Mutations in a minibinder modelled against a DM2 domain-containing protein

A phenylalanine in a loop of the target, a DM2 domain-containing protein, offers a greasy foothold at a site otherwise rich in lysine and arginine. The binder is a helical minibinder of 94 residues. Every structure and outcome here comes from prediction, and none from a binding experiment.

Target sequence: MSLETIQSELTALRSEVKALTKLIRKVKAKQDDPDGTKAAERAKNNGFNRKQNISDKLRAFINLPAGESISRSEVTKAITKYITDNGLKHPDNGRVLIMDEKLRDLLQPGDVQVTFLNLQKFLSPHYVKA

Starting binder sequence: SKYSKELIDMMKELEEIIDKALKIDKEDEISLAADSILQFYYYLKFNTNLKELIKATEKEIKKYNEEADEEDEVEYQKELLENFIKLLKEKLNQ

The two are predicted to dock like this:
């Protein structure tokens, strides 16, 4: 690998870190200053470690005992570990996921290409309101 | 390298997800963007080449805890930034 190639990759990484840092800060600002209902929005925005109910399908997928609650952080950790342990990263593009039968049944993405990042869209319906 | 390309492509996808959510500016869209940021964190955590960097980043984030409002999102953003800074330093020194 040439020095120019290494320098180009590091420049690209720095540029993306800078851009992403700004965008993440904007998401944080939106969650901290919700439109008019501070208490409800703060509770929702502080919810990554808050335990909550999940669908029966998700419960079965991660082997969560009946009646137990789980946080979004622990669900995301479990799903990511499942993907890693079962080799479900696409070999030509590790951002993209290979849908095995269990993961496809859980996420039901239809014809949509599923990535590590957009899977949260398909996981969202499995979080059950009290 | 192929690792660097995967990471850059992942970051570009996350940028697009966040940009779209911010333009829509609705509670559920912003929450989905936050979930994608969390997913990116666990993607980094399970990457073998980044595992030691994540440990170092967690140690550095503890130094900034007094500056954080105890929001998991804020500490997550600091961790992401420290992770990339340390990764860049390591690549430059190789």
């Amino acid at each position: 690998m040439s020095l120019e190639t290494i320098q180009s990759e590091l420049t690209a990484l720095r540029s993306e870190v800078k851009a992403l840092t700004k965008l993440i800060r904007k998401v944080k600002a939106k969650q901290d200053d919700p439109d008019g209902t501070k208490a409800a929005e703060r509770a929702k925005n502080n919810g990554f470690n808050r335990k909550q109910n999940i669908s029966d399908k998700l419960r079965a997928f991660i082997n969560l005992p009946a009646g137990e609650s789980i946080s979004r952080s622990e669900v995301t950790k479990a799903i990511t570990k499942y993907i890693t342990d079962n080799g479900l990263k696409h070999p030509d593009n590790g951002r993209v996921l290979i849908m095995d039968e269990k993961l496809r049944d859980l996420l039901q993405p239809g014809d949509v290409q599923v990535t590590f990042l957009n899977l949260q869209k398909f996981l969202s319906p499995h979080y059950v309101k009290a | 390298s192929k690792y660097s390309k995967e990471l850059i492509d992942m970051m570009k996808e996350l940028e697009e997800i966040i940009d779209k959510a911010l333009k829509i500016d609705k509670e559920d869209e912003i929450s989905l963007a936050a979930d994608s940021i969390l997913q990116f964190y666990y993607y980094l955590k399970f990457n073998t080449n980044l595992k030691e960097l994540i440990k170092a980043t967690e140690k550095e984030i503890k130094k900034y805890n007094e500056e954080a409002d105890e929001e998991d999102e804020v500490e997550y953003q600091k961790e992401l930034l420290e992770n990339f800074i340390k990764l860049l330093k390591e690549k430059l020194n190789q």

At the start, binder helix 1 runs along the target's N-terminal helix and also reaches R95, F116 and L117. Binder helix 2 touches the loop phenylalanine, F48, and the target helix spanning R72 to K81. Each round mutates the incumbent, the best design so far, and is judged against it.

Round 1 makes M11→N in helix 1, where methionine rests on target E16, V17 and L20. The variant ranks far lower. No reliable pose emerges, probably because a short polar amide cannot cover the valine and leucine.

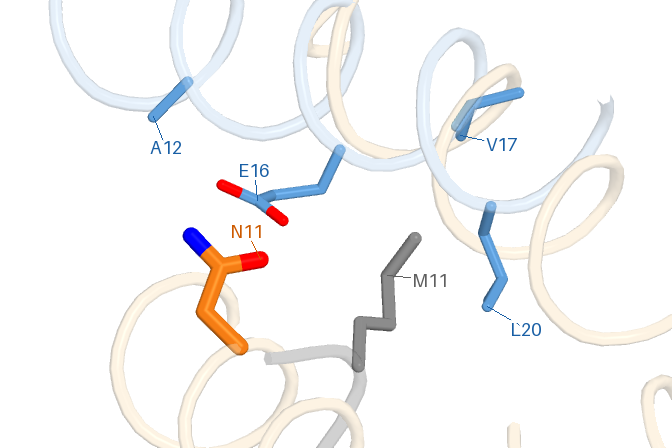
M11→N overlaid on the earlier pose near target E16, V17 and L20, with the old side chain gray, the new one orange and target residues blue. Only one of the repeated predictions is pictured each time, with dashes for its possible hydrogen bonds; only those that persist from model to model count as bonds in the text.

Round 2 tests I8→F, at a helix 1 isoleucine lying against target A12 and L13. The prediction is essentially unchanged, and the incumbent stays. The ring keeps these neighbours and reaches target E16, but the added bulk seems to earn nothing.

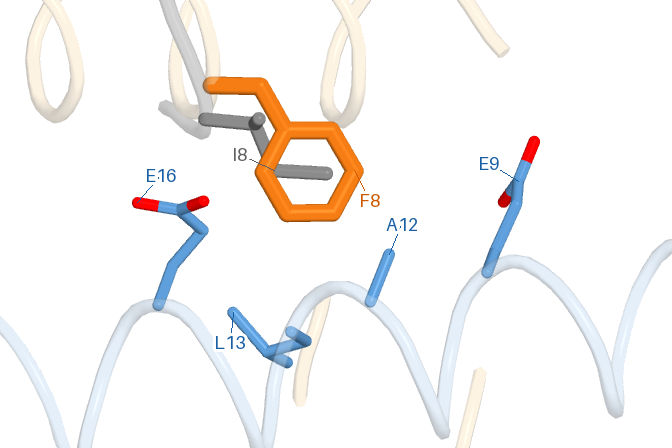
I8→F with target A12, L13 and E16.

In round 3, L14→I alters a helix 1 leucine that touches target L20 and L117. Predicted affinity falls. Isoleucine meets the same partners, so the contacts leave the loss unexplained; its branching near the backbone may suit the helix less well.

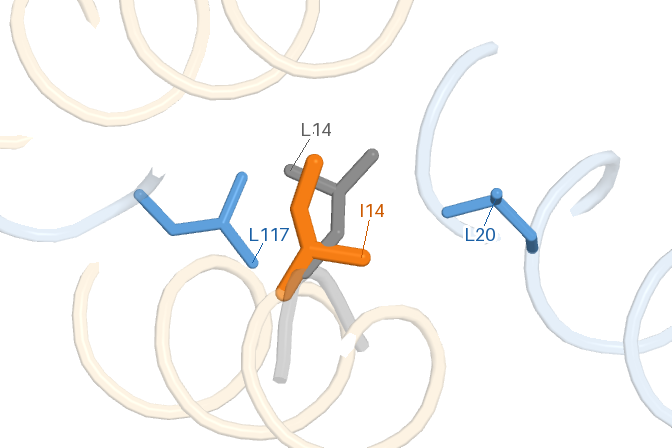
L14→I with target L20 and L117.

Round 4 combines E13→K/E15→Q in helix 1. Binder E13 forms a salt bridge with target R95, hydrogen-bonds to T115 and touches L117, while binder E15 lies on target L20 and L23, near the like-charged E16. The pair comes out far behind in the prediction. The model cannot place it with confidence. A lysine facing R95 is a plausible cause, although neither mutation is tested alone.

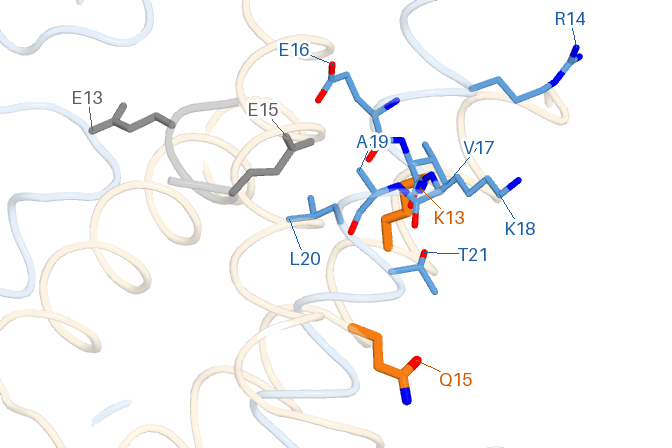
E13→K/E15→Q overlaid on the earlier pose near target E16, V17 and L20.

Round 5 introduces I30→S in helix 2, where isoleucine leans on target K30. Predicted affinity drops steeply. The docking becomes uncertain, perhaps because serine loses the nonpolar contact with the lysine's carbon chain or supports the helix poorly.

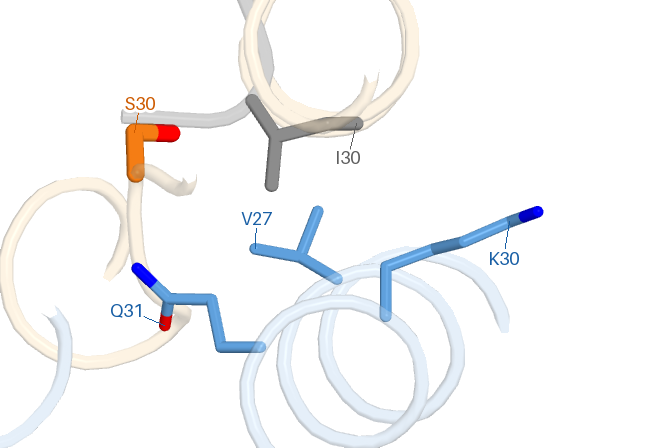
I30→S overlaid on the earlier pose near target V27, K30 and Q31.

Round 6 brings L7→E to a helix 1 leucine that contacts target L13. This design ranks much lower. It has no dependable pose, consistent with the cost of pushing a charge into a contact between leucines.

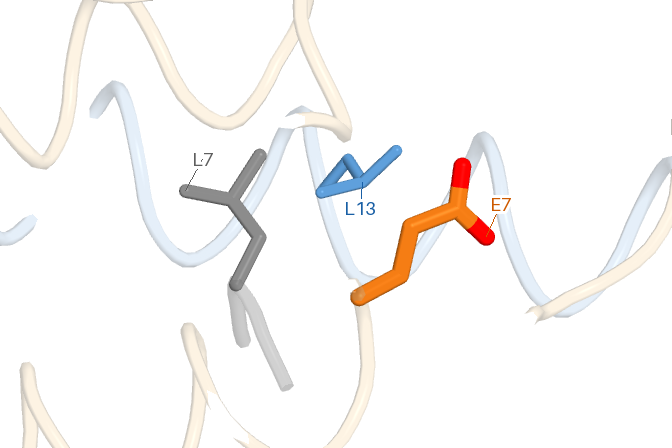
L7→E overlaid on the earlier pose beside target L13.

With L38→Y, round 7 changes a helix 2 leucine nestled against target F48, S73 and T76. The ranking hardly moves, and the mutation is not kept. Tyrosine retains only F48, which suggests some freedom in how this space is filled.

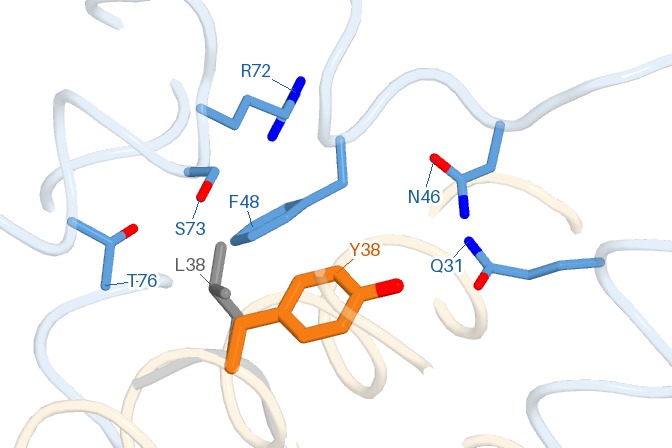
L38→Y with target F48, S73 and T76.

Round 8 makes E71→Q at a binder loop residue with no lasting target contact. The two designs come out level in the prediction. Glutamine also stays clear of the target, so this charge appears dispensable, and the incumbent stands.

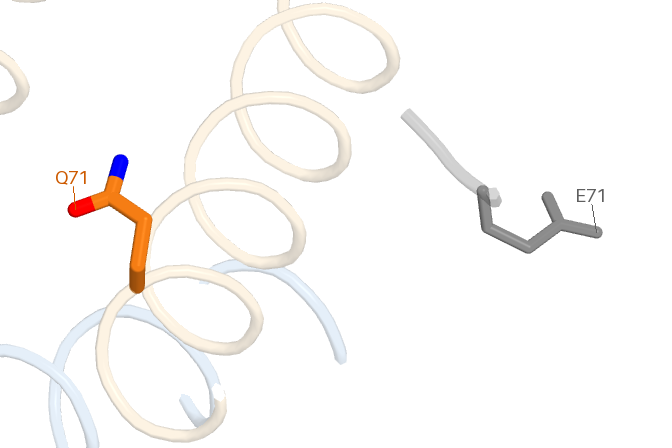
E71→Q, with no target residue near enough to draw.

Round 9 applies I8→S to the isoleucine beside target A12 and L13. Predicted affinity holds steady, and the incumbent is retained. Serine only grazes target E16. With both a larger and a smaller residue tolerated, position 8 seems to contribute little.

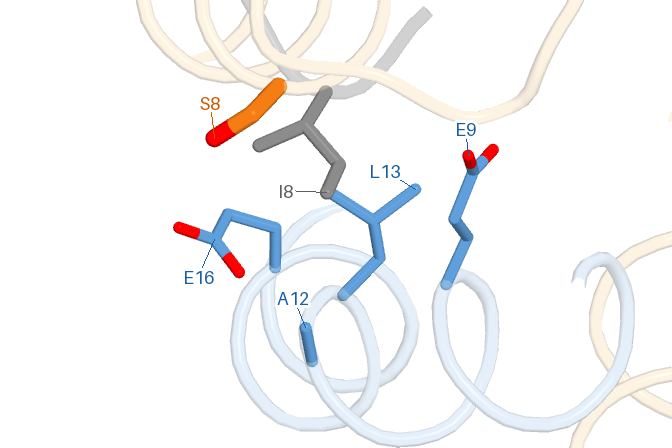
I8→S with target A12, L13 and E16.

Round 10 tries E27→L in helix 2, where the glutamate has no persistent partner on the target. The variant falls far behind in the prediction. No trustworthy pose is found, and direct contacts do not account for the result. Attraction to the basic target at a distance is one possibility.

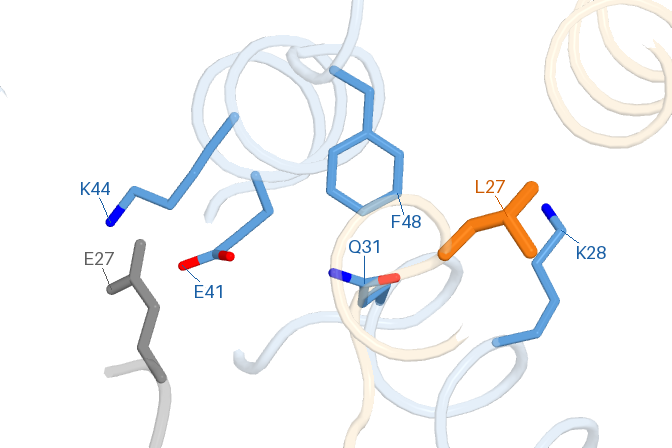
E27→L overlaid on the earlier pose near target K28, Q31 and K44.

Round 11 pairs L38→R/Q39→A in helix 2. The leucine touches target F48, S73 and T76; the glutamine lies against target T76, F116, L117 and L119 and hydrogen-bonds to T80 and Q120. The pair ranks higher and becomes the incumbent. Arginine keeps the leucine's partners but sits near the like-charged target R72, and alanine only brushes its surroundings. Elsewhere, binder D28 gains a salt bridge to target K129 and binder N47 reaches T84. Removing a bulky polar residue may let the helix settle, but the two mutations cannot be credited separately.

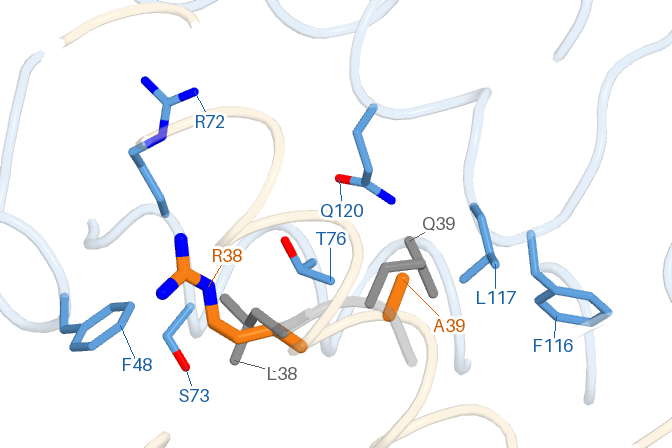
L38→R/Q39→A with target F48, R72, T76, F116 and Q120.

Round 12 reverses a charge in helix 3 with E58→K, at a position without steady target contact. Predicted affinity rises, and the mutation is carried forward. The lysine also finds no partner, but the pose shifts. Binder I61 and Y64 now meet target F48, Y64 also reaches N46, and binder S1 and M11 lose contacts with the target's N-terminal helix. The benefit is presumably indirect, and the contacts do not show how the lysine brings it about.

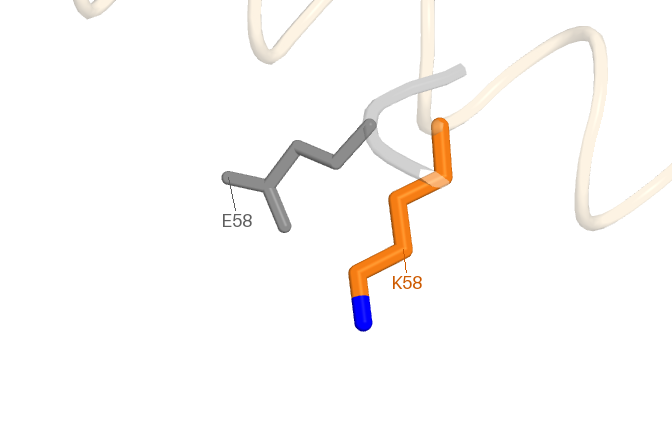
E58→K in the new pose, with no target residue near enough to draw.

In round 13, R38→L replaces the arginine, which by now touches target F48 and S73. The variant comes out ahead in the prediction and takes over as incumbent. Leucine contacts target F48, R72, S73 and T76, and binder D35 gains contact with R72 and a backbone hydrogen bond to Q120. A neutral, nonpolar side chain probably fits beside R72 better than another positive charge, at least in this pose.

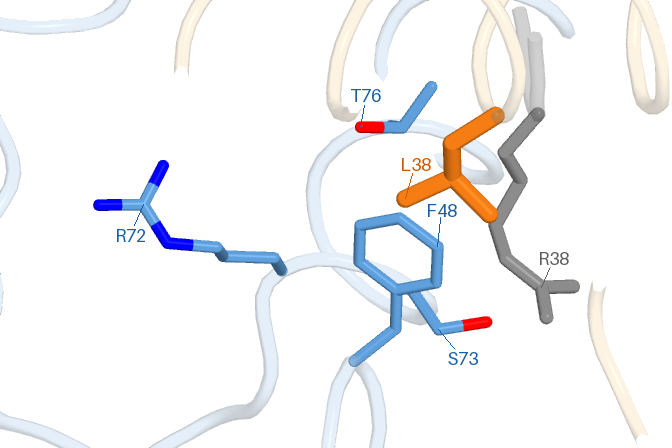
R38→L with target F48, R72, S73 and T76.

Round 14 makes E66→W/E67→D in helix 3. Binder E66 rests on target A39 and has a backbone hydrogen bond with R42, and binder E67 forms a salt bridge with target K26. The pair ranks far lower. In an altered pose, tryptophan lies on target L3 and I6, aspartate has no stable partner, and binder D35 and L38 lose contacts with R72. Either the bulky ring or the shortened acid could be responsible.

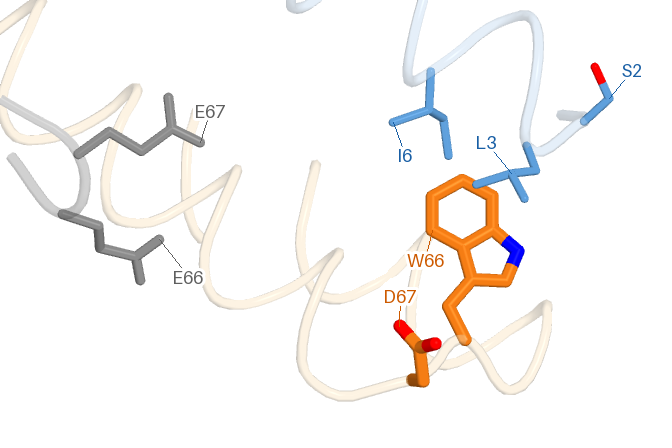
E66→W/E67→D in the new pose, with target S2, L3 and I6.

Round 15 tests Y43→L, at a helix 2 tyrosine set against target F116. Predicted affinity is about the same, so the tyrosine stays. Leucine also reaches F116, implying that a nonpolar contact is enough here without a ring or hydroxyl.

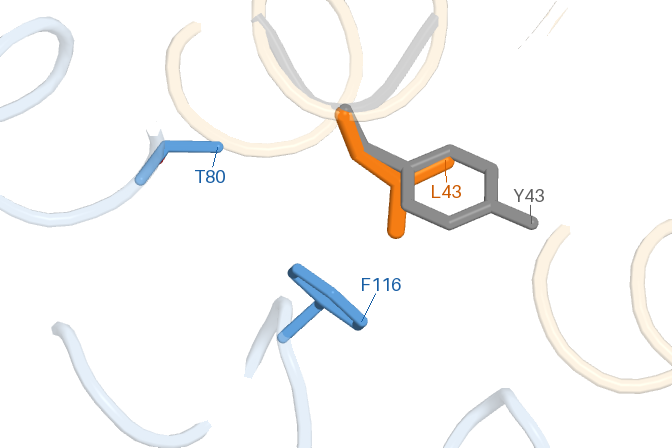
Y43→L with target T80 and F116.

Round 16 adds a methyl group through S36→T, where the helix 2 serine skims target L117 and Q120. The result is a near tie in the prediction, and the incumbent remains. Threonine makes firmer contact with L117, evidently too small a gain to matter.

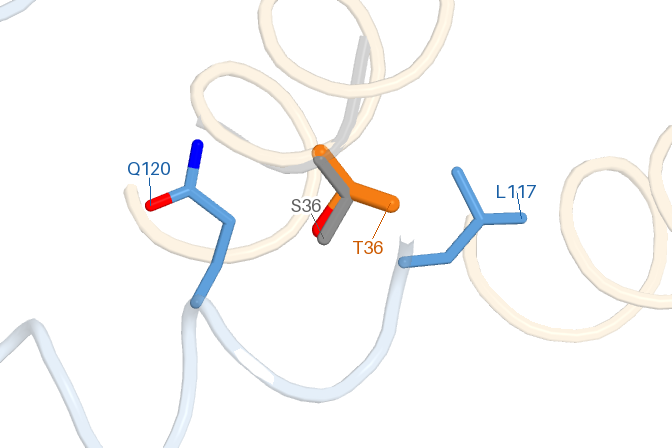
S36→T with target L117 and Q120.

Round 17 joins Y42→Q/A68→D. The helix 2 tyrosine hydrogen-bonds to target S73 and covers T76, K77 and T80, while the loop alanine has backbone hydrogen bonds with target R42 and N46. Predicted affinity falls sharply. The binder moves, glutamine keeps only K77 and T80, and aspartate has no lasting contact. Both losses could matter, and this round does not separate them.

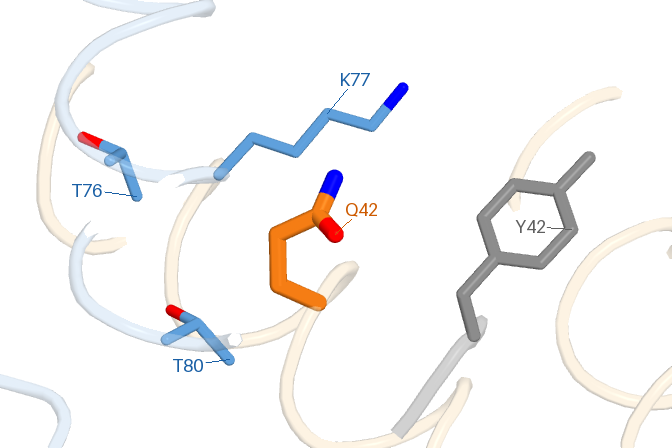
Y42→Q in the new pose, with target T76, K77 and T80.

In round 18, E6→D shortens a helix 1 glutamate that forms a salt bridge with target K89 and touches G94. The design ranks much lower. Aspartate stays against G94 and hydrogen-bonds to its backbone, but the salt bridge is gone. The pose shifts, parting binder I61 from target F48 and binder L38 from R72. Since the charge is unchanged, reach is the likely issue.

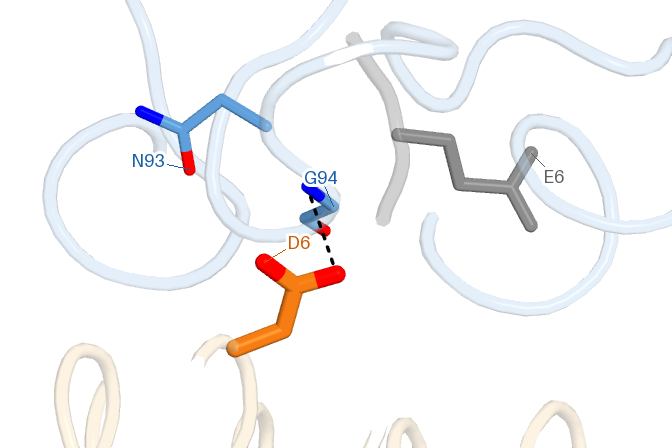
E6→D in the new pose, with target N93 and G94.

Round 19 makes E70→D at a loop glutamate salt-bridged to target R50. It comes out behind in the prediction. Aspartate finds no steady partner, and in the shifted pose binder N65 leaves target A43 and binder A68 loses its bond to R42. The shorter acid probably cannot span the gap to R50.

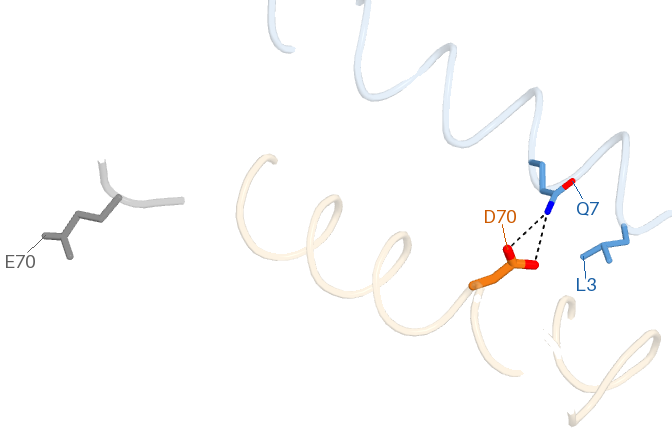
E70→D in the new pose, with target L3 and Q7.

The best design is the incumbent from round 13, which differs from the start by Q39→A/E58→K. It ranks far higher than the starting binder, and its predicted interface is confident.

Final binder sequence: SKYSKELIDMMKELEEIIDKALKIDKEDEISLAADSILAFYYYLKFNTNLKELIKATKKEIKKYNEEADEEDEVEYQKELLENFIKLLKEKLNQ

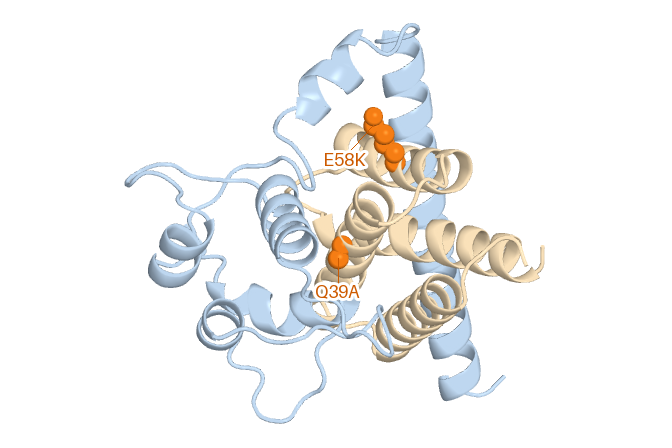
The final complex, with the target pale blue, the binder pale orange and the side chains at Q39→A/E58→K as orange spheres.

For this target, the predictions favor nonpolar cover at two patches. Binder A34, L38, I61, Y64 and L80 gather around target F48, with leucine preferred to arginine at position 38. Binder M10, L14, I17 and Y43 cover the F116 and L117 patch, where leucine also serves at position 43 but isoleucine costs something at 14. Between the patches, binder Y42 and F46 lay aromatic rings along the target helix bearing K77 and T80, and position 39 can be as small as alanine.

Around these patches, the predictions favor acids that reach the target's basic residues. Binder E6 pairs with target K89, E13 with R95, D35 with R72, E67 and E79 with K26, and E70 and E73 with R50. Positions 6 and 70 need the length of glutamate, whereas the other pairings are not tested in isolation. The changes to avoid are shortening those acids, putting positive charge next to the target's arginines, and making binder L7, M11 or I30 polar, although that last lesson comes from the starting pose. Positions without direct contact also deserve care, since E27→L is strongly disfavored and lysine at position 58 is favored.